Researcher: How does a nanobody grip a surface where greasy side chains lie among charges and exposed backbone? The target is a VapC family toxin of a type II toxin-antitoxin system, from an Acidobacteriota bacterium.

Target: MRILLDTHVLIWYLEGNQGLSRTNRQKIVDPDNEIFFSLAGFWEIAIKAGTNKLKISRSLSEILQQLSAQSIQVLNIQPGHILQLATLPFHHRDPFDRMMIAQAQVEFLPVLTHDSAFADYGIKLI

Starting nanobody, numbered sequentially rather than by an antibody scheme: QVQLVESGGGSVQPGGSLRLSCVVSGYTFGIYAVGWFRQVPGKGLEWVSGIDLEDGHEYYADSVKGRFTISQDNAKNTVYLQMNSLKPEDTAMYYCAAYDKRRAPSLDNAYWGKGTQVTVSS

A model of the two together, with the target as the first chain:
């Protein structure tokens, strides 16, 4: 299956954090699954790195190398995603998560996230 | 190589119902989802609904939730959009789109039909 990761799930995966369950980690490493990470999530990391909200031990260039090495594809942002974002009701206010939600809706991508607010948009949660 | 044909559009009064059909044909191997979008002239494309063809997970925009129902008939390679309690705001050209697992996720990579007009007016 094709799976979109939210930012915290990606960070937990890359750092081996126990916040990511063994079952969900196995889904990410399964070669039959295609794993995506939104460019909006990478932008979020760039802005929030080193704050109490988003702690990560790796540089941005190391993260990019790991995405490539782990076959995690970057999902680019397109005008159609921004158009969908503009229509989203405010069940969720974080702009990076709202972009991921819009992308998941129009691209029909299941999302691996621990944020149950994503379900308010009818997205399939893993 | 993949062709989509929408049908079932027409004119109805407010509160009425229509059922749209999207027939997917050609090389359909790898098609994993079908979506419905709509457009009013001079405005952007609005996402309406969709269905994951592998597990049947149904997607709805908040503007249509509770009024529209998406379904599939795999034997006919057809996706339906049942539209109930129609409002003037639902007036638009309705397009279906099909998504192929062998192409990167992108609206530019989806296959599109030519559309079917829905008009809701008294």
């Amino acid at each position: 299956m094709r799976i979109l990761l939210d930012t915290h799930v990606l960070i937990w995966y890359l750092e081996g954090n126990q916040g990511l369950s063994r079952t969900n980690r196995q889904k990410i490493v399964d070669p039959d699954n295609e794993i995506f990470f939104s460019l909006a999530g990478f932008w979020e990391i760039a802005i929030k790195a080193g704050t109490n909200k988003l702690k990560i031990s790796r540089s941005l260039s190391e993260i990019l190398q790991q995405l490539s090495a782990q076959s995690i594809q970057v999902l680019n942002i397109q005008p159609g995603h921004i158009l969908q974002l503009a229509t989203l009701p405010f069940h969720h206010r974080d702009p990076f998560d709202r972009m991921m939600i819009a992308q998941a809706q129009v691209e029909f991508l299941p999302v691996l996230t621990h944020d149950s607010a994503f379900a308010d948009y009818g997205i399939k949660l893993i | 190589q993949v062709q989509l044909v929408e049908s079932g559009g027409g004119s109805v009064q407010p509160g009425g119902s229509l059922r749209l059909s999207c027939v997917v044909s050609g090389y359909t191997f790898g098609i994993y989802a079908v979506g419905w979008f709509r457009q009013v002239p001079g405005k952007g494309l609005e996402w309406v609904s969709g269905i994951d063809l592998e597990d049947g997970h149904e997607y709805y925009a908040d503007s249509v939730k509770g009024r529209f129902t998406i379904s599939q008939d795999n034997a006919k390679n057809t996706v339906y959009l049942q539209m109930n309690s129609l409002k003037p705001e639902d007036t638009a050209m309705y397009y279906c789109a099909a998504y192929d697992k062998r192409r990167a996720p992108s609206l530019d990579n989806a296959y599109w039909g030519k559309g079917t007009q829905v008009t809701v007016s008294s």

Modeller: Every structure and effect here is predicted, and none is measured.

Researcher: The first round is Y99L. The binder's Tyr99, in CDR3, packs against target Val106, Glu107 and Phe108 and hydrogen-bonds to Val106's backbone. Is stronger binding predicted?

Modeller: No, it appears weaker. Leucine keeps Glu107 and Phe108 but loses Val106, probably because it is shorter and lacks a hydroxyl.

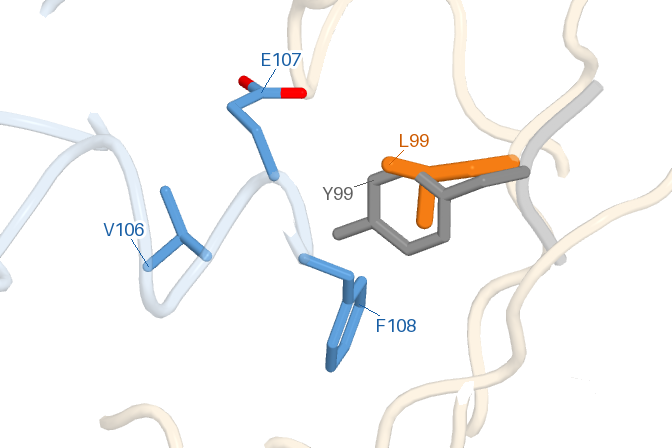
Y99L beside target Val106, Glu107 and Phe108, with the old side chain gray, the new orange and the target blue. Only one of the repeated predictions is pictured each time, with dashes for its possible hydrogen bonds; some don't hold up in repeat predictions, and the text doesn't count them.

Researcher: Asp55, in CDR2, forms a salt bridge with target Lys124. With D55Q, is binding predicted to drop?

Modeller: Yes, sharply, and no reliable pose emerges. Neutral glutamine cannot supply the charge pairing, which may anchor this loop.

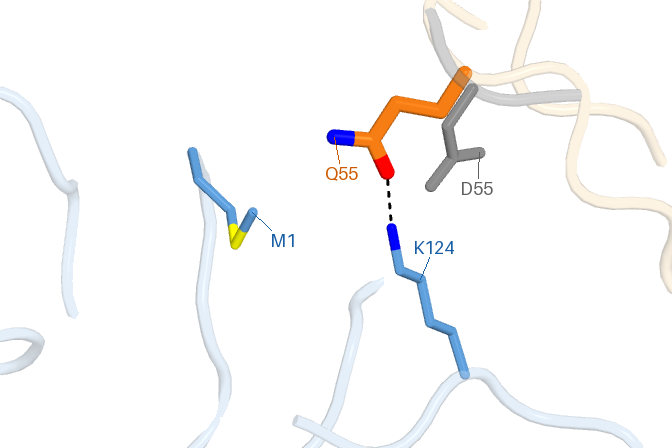
D55Q with target Met1 and Lys124.

Researcher: Next come Y59F and Y99F. Tyr59, in CDR2, rests on target Phe108, and Tyr99 bonds to target Val106. Is this a poorer binder than the running best?

Modeller: Yes, predicted poorer. Phe59 adds target Ile123 and Lys124, but Phe99 loses Val106, and hydrogen bonds to target Gly122 and Gln78 disappear. Either missing hydroxyl could be responsible.

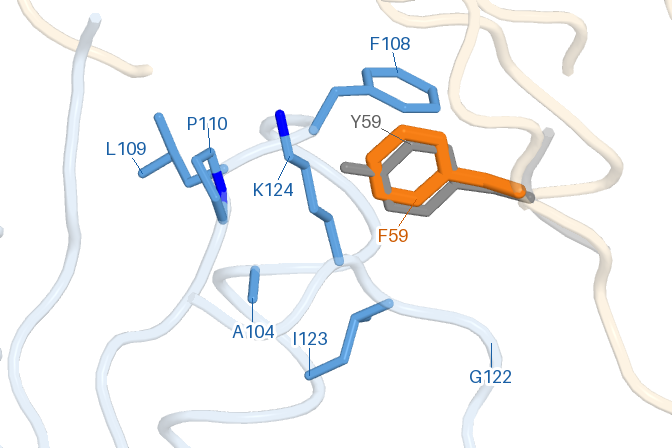
Y59F with target Phe108, Ile123 and Lys124.

Researcher: Are D55K and H57N tolerated together? Asp55 pairs with target Lys124, while CDR2's His57 bonds to the backbone of target Gly122 and Lys124.

Modeller: No, much predicted affinity is lost, with no dependable pose. Lysine facing lysine plausibly repels, though Asn57 may contribute.

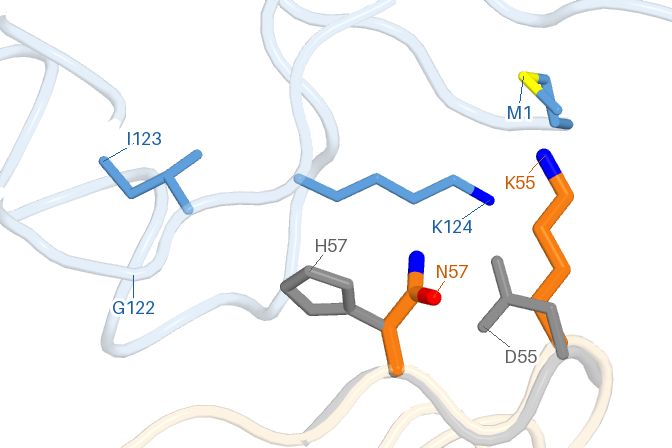
D55K and H57N overlaid on the earlier pose, with target Gly122 and Lys124.

Researcher: Summarise Y59F with D108A. Tyr59 touches target Phe108, and the binder's Asp108, in CDR3, hydrogen-bonds to target Gln78.

Modeller: Greatly reduced predicted binding, without a settled pose. Both mutations remove polar groups, and their effects cannot be separated.

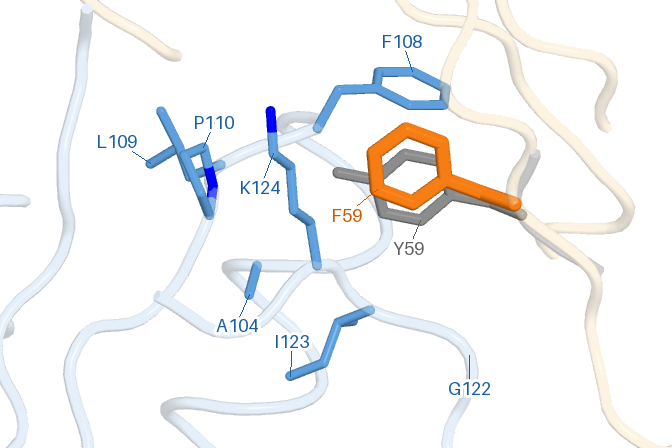
Y59F with target Phe108 and Ile123.

Researcher: Do D55W and S106Y give better affinity? Asp55 holds target Lys124; Ser106, in CDR3, bonds to target Gln78 and Glu107.

Modeller: No, poorer predicted affinity. Tyr106 gains packing around target Leu75 and Asn76, but Trp55 trades the salt bridge for target Met1, and contacts with target Arg2 thin out. Those losses may outweigh the gain.

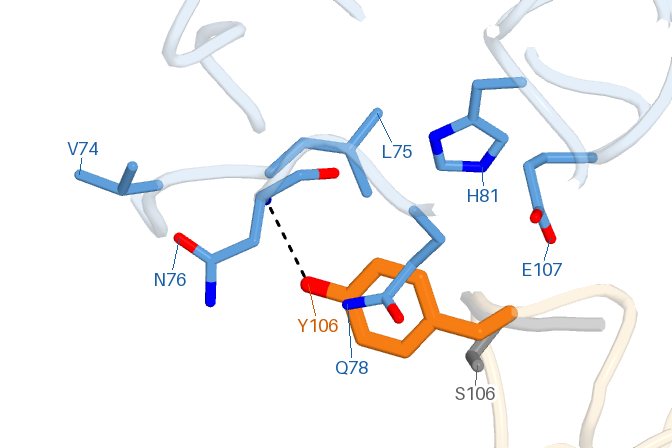
S106Y with target Leu75, Asn76, Gln78 and Glu107.

Researcher: What about H57F with R103K? His57 bonds to target Gly122 and Lys124, and CDR3's Arg103 uses its backbone to bond to target Arg2. Is stronger binding predicted?

Modeller: Yes, it appears stronger, and this becomes the running best. Phe57 packs against target Ile123 and Lys124, while Lys103 keeps the backbone bond. The binder's Asp52 now pairs with Lys124, and its Trp47 gains target Phe108 and a bond to Gln105. Better nonpolar packing may help, but neither mutation is isolated.

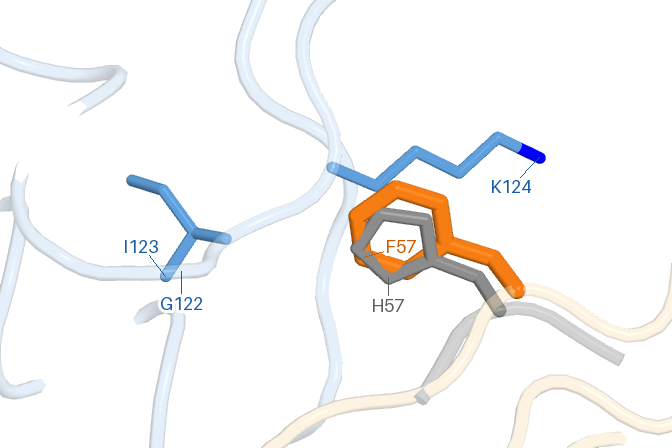
H57F with target Gly122, Ile123 and Lys124.

Researcher: Assume F57H and Y59F. Both existing rings touch target Ile123, with Phe57 also on Lys124 and Tyr59 on Phe108. Is binding predicted to drop?

Modeller: Yes, steeply. Phe59 keeps its partners, but His57 loses Ile123, and the binder's Trp47 loses its bond to target Gln105. This flank probably loosens, through either mutation or both.

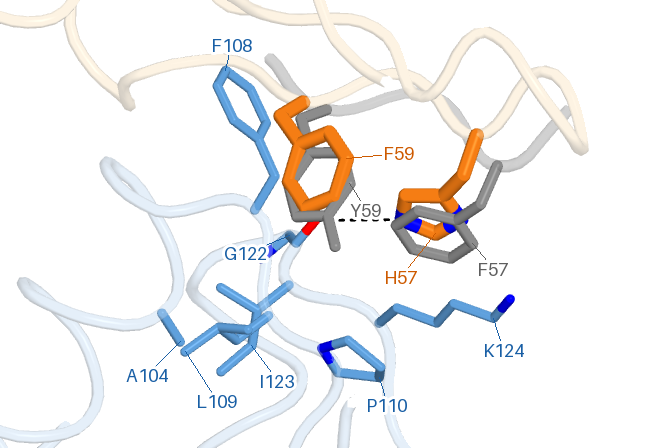
F57H and Y59F with target Phe108, Ile123 and Lys124.

Researcher: Ala104, in CDR3, only grazes target Arg2. Is A104Y a poorer binder than the running best?

Modeller: No, it is predicted to be better and is carried forward. Tyrosine packs against target Phe36 and Leu75 and hydrogen-bonds to Asn76 and the backbone of Val74 and Asn76. It seems to fill unused space with both greasy and polar contacts.

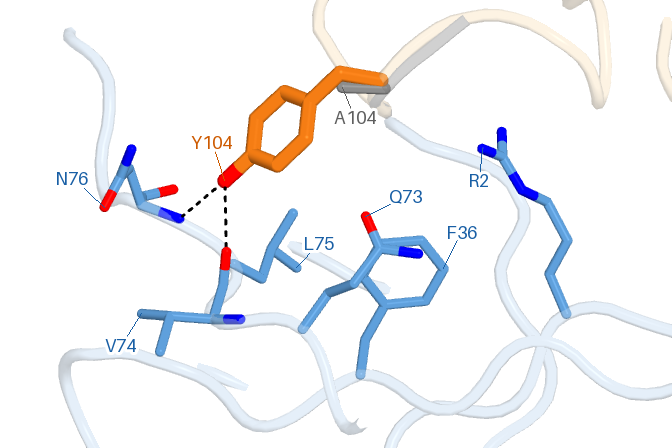
A104Y with target Phe36, Val74, Leu75 and Asn76.

Researcher: Are D52L and Y99F tolerated together? Asp52, in CDR2, pairs with target Lys124, and Tyr99 still bonds to target Val106.

Modeller: Yes, predicted affinity even improves, so both stay. Leu52 joins the packing around target Phe108, and Phe99 keeps Glu107 and Phe108. Burying Phe108 may repay the lost polar contacts, especially as the binder's Asp55 still holds Lys124, but the credit cannot be divided.

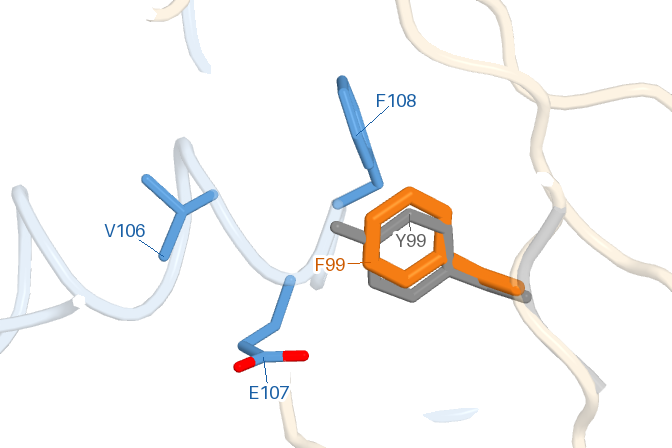
Y99F with target Val106, Glu107 and Phe108.

Researcher: Summarise P105Y. Pro105, in CDR3, nestles among target Arg2, Phe36, Leu75 and Glu107.

Modeller: Greatly reduced predicted binding. Tyrosine keeps those partners and adds a bond to Arg2, but the binder's Lys103 and Tyr104 each lose a hydrogen bond. Compact, rigid proline probably holds the loop in shape.

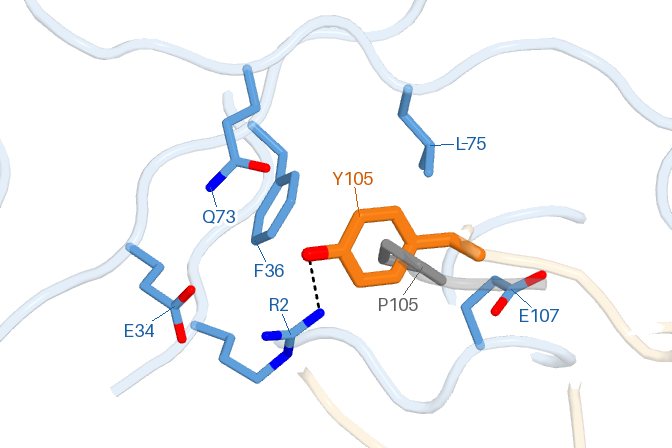
P105Y with target Arg2, Phe36, Leu75 and Glu107.

Researcher: Lys101, in CDR3, now packs against target Arg2 and bonds to it through its own backbone. Does K101T give better affinity?

Modeller: No, about equal in the prediction, so Lys101 stays. Threonine loses the packing but keeps the backbone bond, which may be what matters.

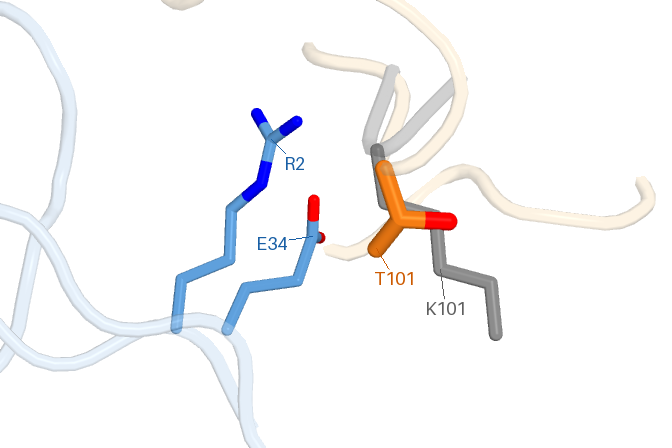
K101T with target Arg2 and Glu34.

Researcher: Phe99 lies against target Glu107 and Phe108. Is F99K predicted to bind more strongly?

Modeller: No, it appears comparable and is not kept. Lysine retains both contacts and forms a salt bridge with Glu107, but the binder's Tyr104 loses a bond to target Asn76. Gains and losses may cancel.

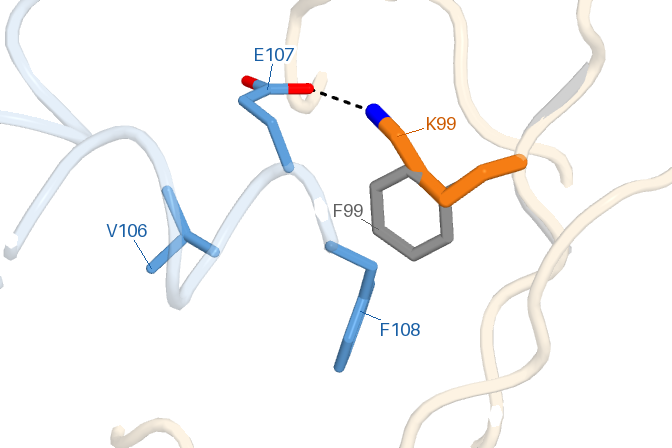
F99K with target Val106, Glu107 and Phe108.

Researcher: Tyr59 packs against target Phe108 and Ile123. With Y59D, is binding predicted to drop?

Modeller: Yes, heavily. Aspartate hardly reaches the target, and the binder's framework residues Phe37 and Trp47 also lose Phe108. A short, charged side chain likely disrupts this hydrophobic cluster.

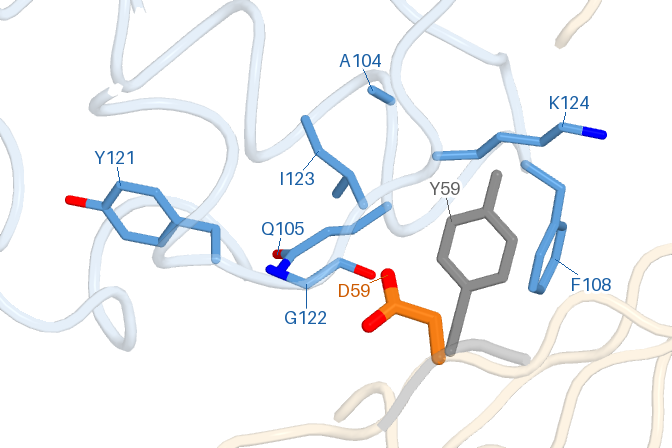
Y59D with target Gln105, Phe108 and Ile123.

Researcher: Is Y59L with P105G a poorer binder? Tyr59 covers target Phe108 and Ile123, and Pro105 sits among target Arg2, Phe36, Leu75 and Glu107.

Modeller: Yes, predicted far poorer, with no trustworthy pose. Losing the aromatic ring or making CDR3 more flexible could each explain it.

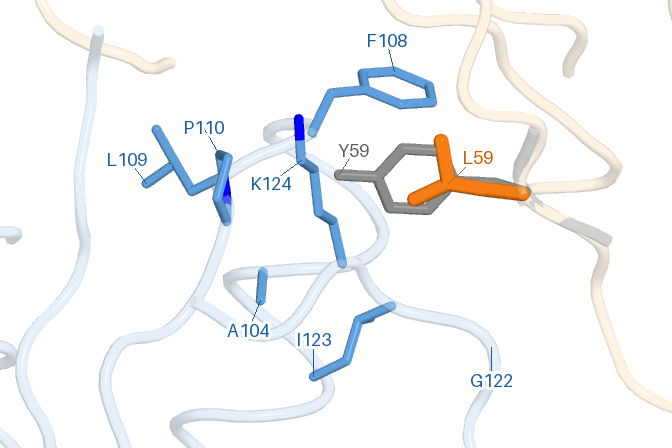
Y59L with target Phe108 and Ile123.

Researcher: Are V34I and K103L tolerated? Val34, in CDR1, has no lasting target contact, and Lys103's backbone bonds to target Arg2.

Modeller: Yes, with predicted affinity about unchanged, and neither is kept. Ile34 also lacks steady contact, and Leu103 retains the bond, so these side chains seem to matter little.

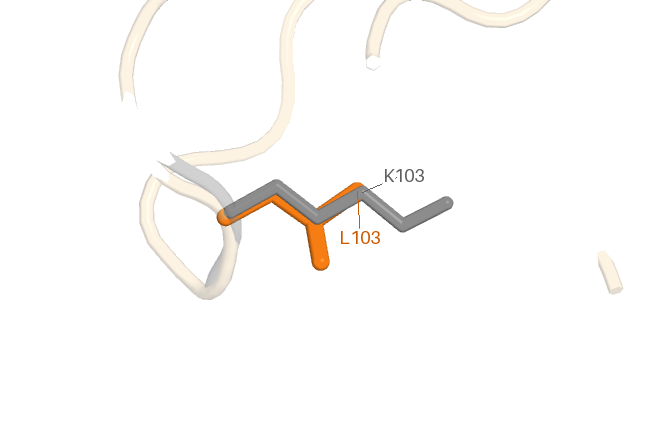
K103L, with no target residue near enough to draw.

Researcher: Summarise E58R with K103L. Glu58, in CDR2, only brushes target Gly122, and Lys103 has that backbone bond.

Modeller: Essentially unaltered predicted binding, so the running best stands. Arg58 is just as peripheral, which probably explains why reversing the charge does little, and Leu103 again keeps the bond.

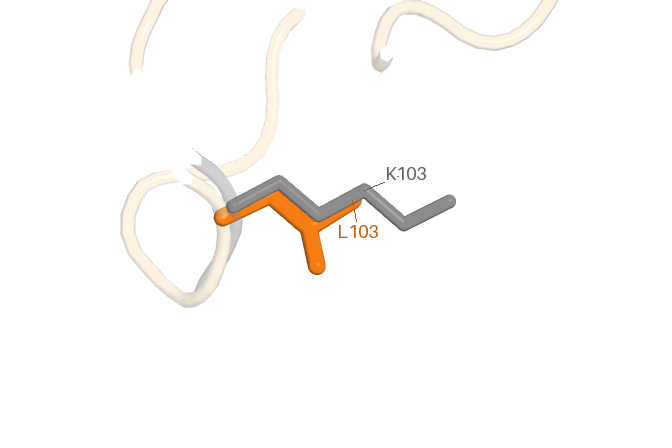
K103L, with no target residue within drawing range.

Researcher: Which design is best overall?

Modeller: The one carrying D52L, H57F, Y99F, R103K and A104Y. It is predicted to bind far better than the start, with a confidently modelled interface.

Final nanobody: QVQLVESGGGSVQPGGSLRLSCVVSGYTFGIYAVGWFRQVPGKGLEWVSGILLEDGFEYYADSVKGRFTISQDNAKNTVYLQMNSLKPEDTAMYYCAAFDKRKYPSLDNAYWGKGTQVTVSS

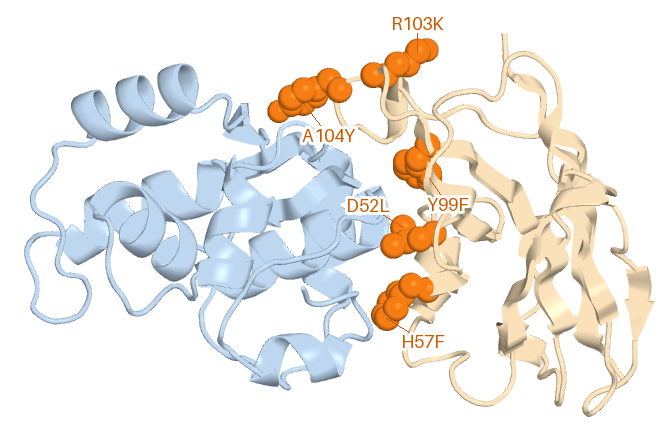
The final complex, with the target pale blue, the binder pale orange and changed side chains as orange spheres.

Researcher: What does this target want from a binder?

Modeller: The predictions favor enclosing target Phe108 with nonpolar and aromatic side chains: the binder's Tyr32, Ala33, Phe37, Trp47, Leu52, Tyr59 and Phe99. Alongside, they favor Phe57 against target Ile123 and an acid at binder position 55 facing target Lys124. In CDR3, they favor Tyr104 reaching target Leu75 and Asn76, a compact Pro105, and backbone hydrogen bonds to target Arg2 and Glu107.

Binder positions 34, 58, 101 and 103 appear more forgiving, and 99 accepts lysine in place of phenylalanine. The predictions argue against removing the charge at 55 or replacing Pro105 or Tyr59, though only D55Q, P105Y and Y59D show this in isolation.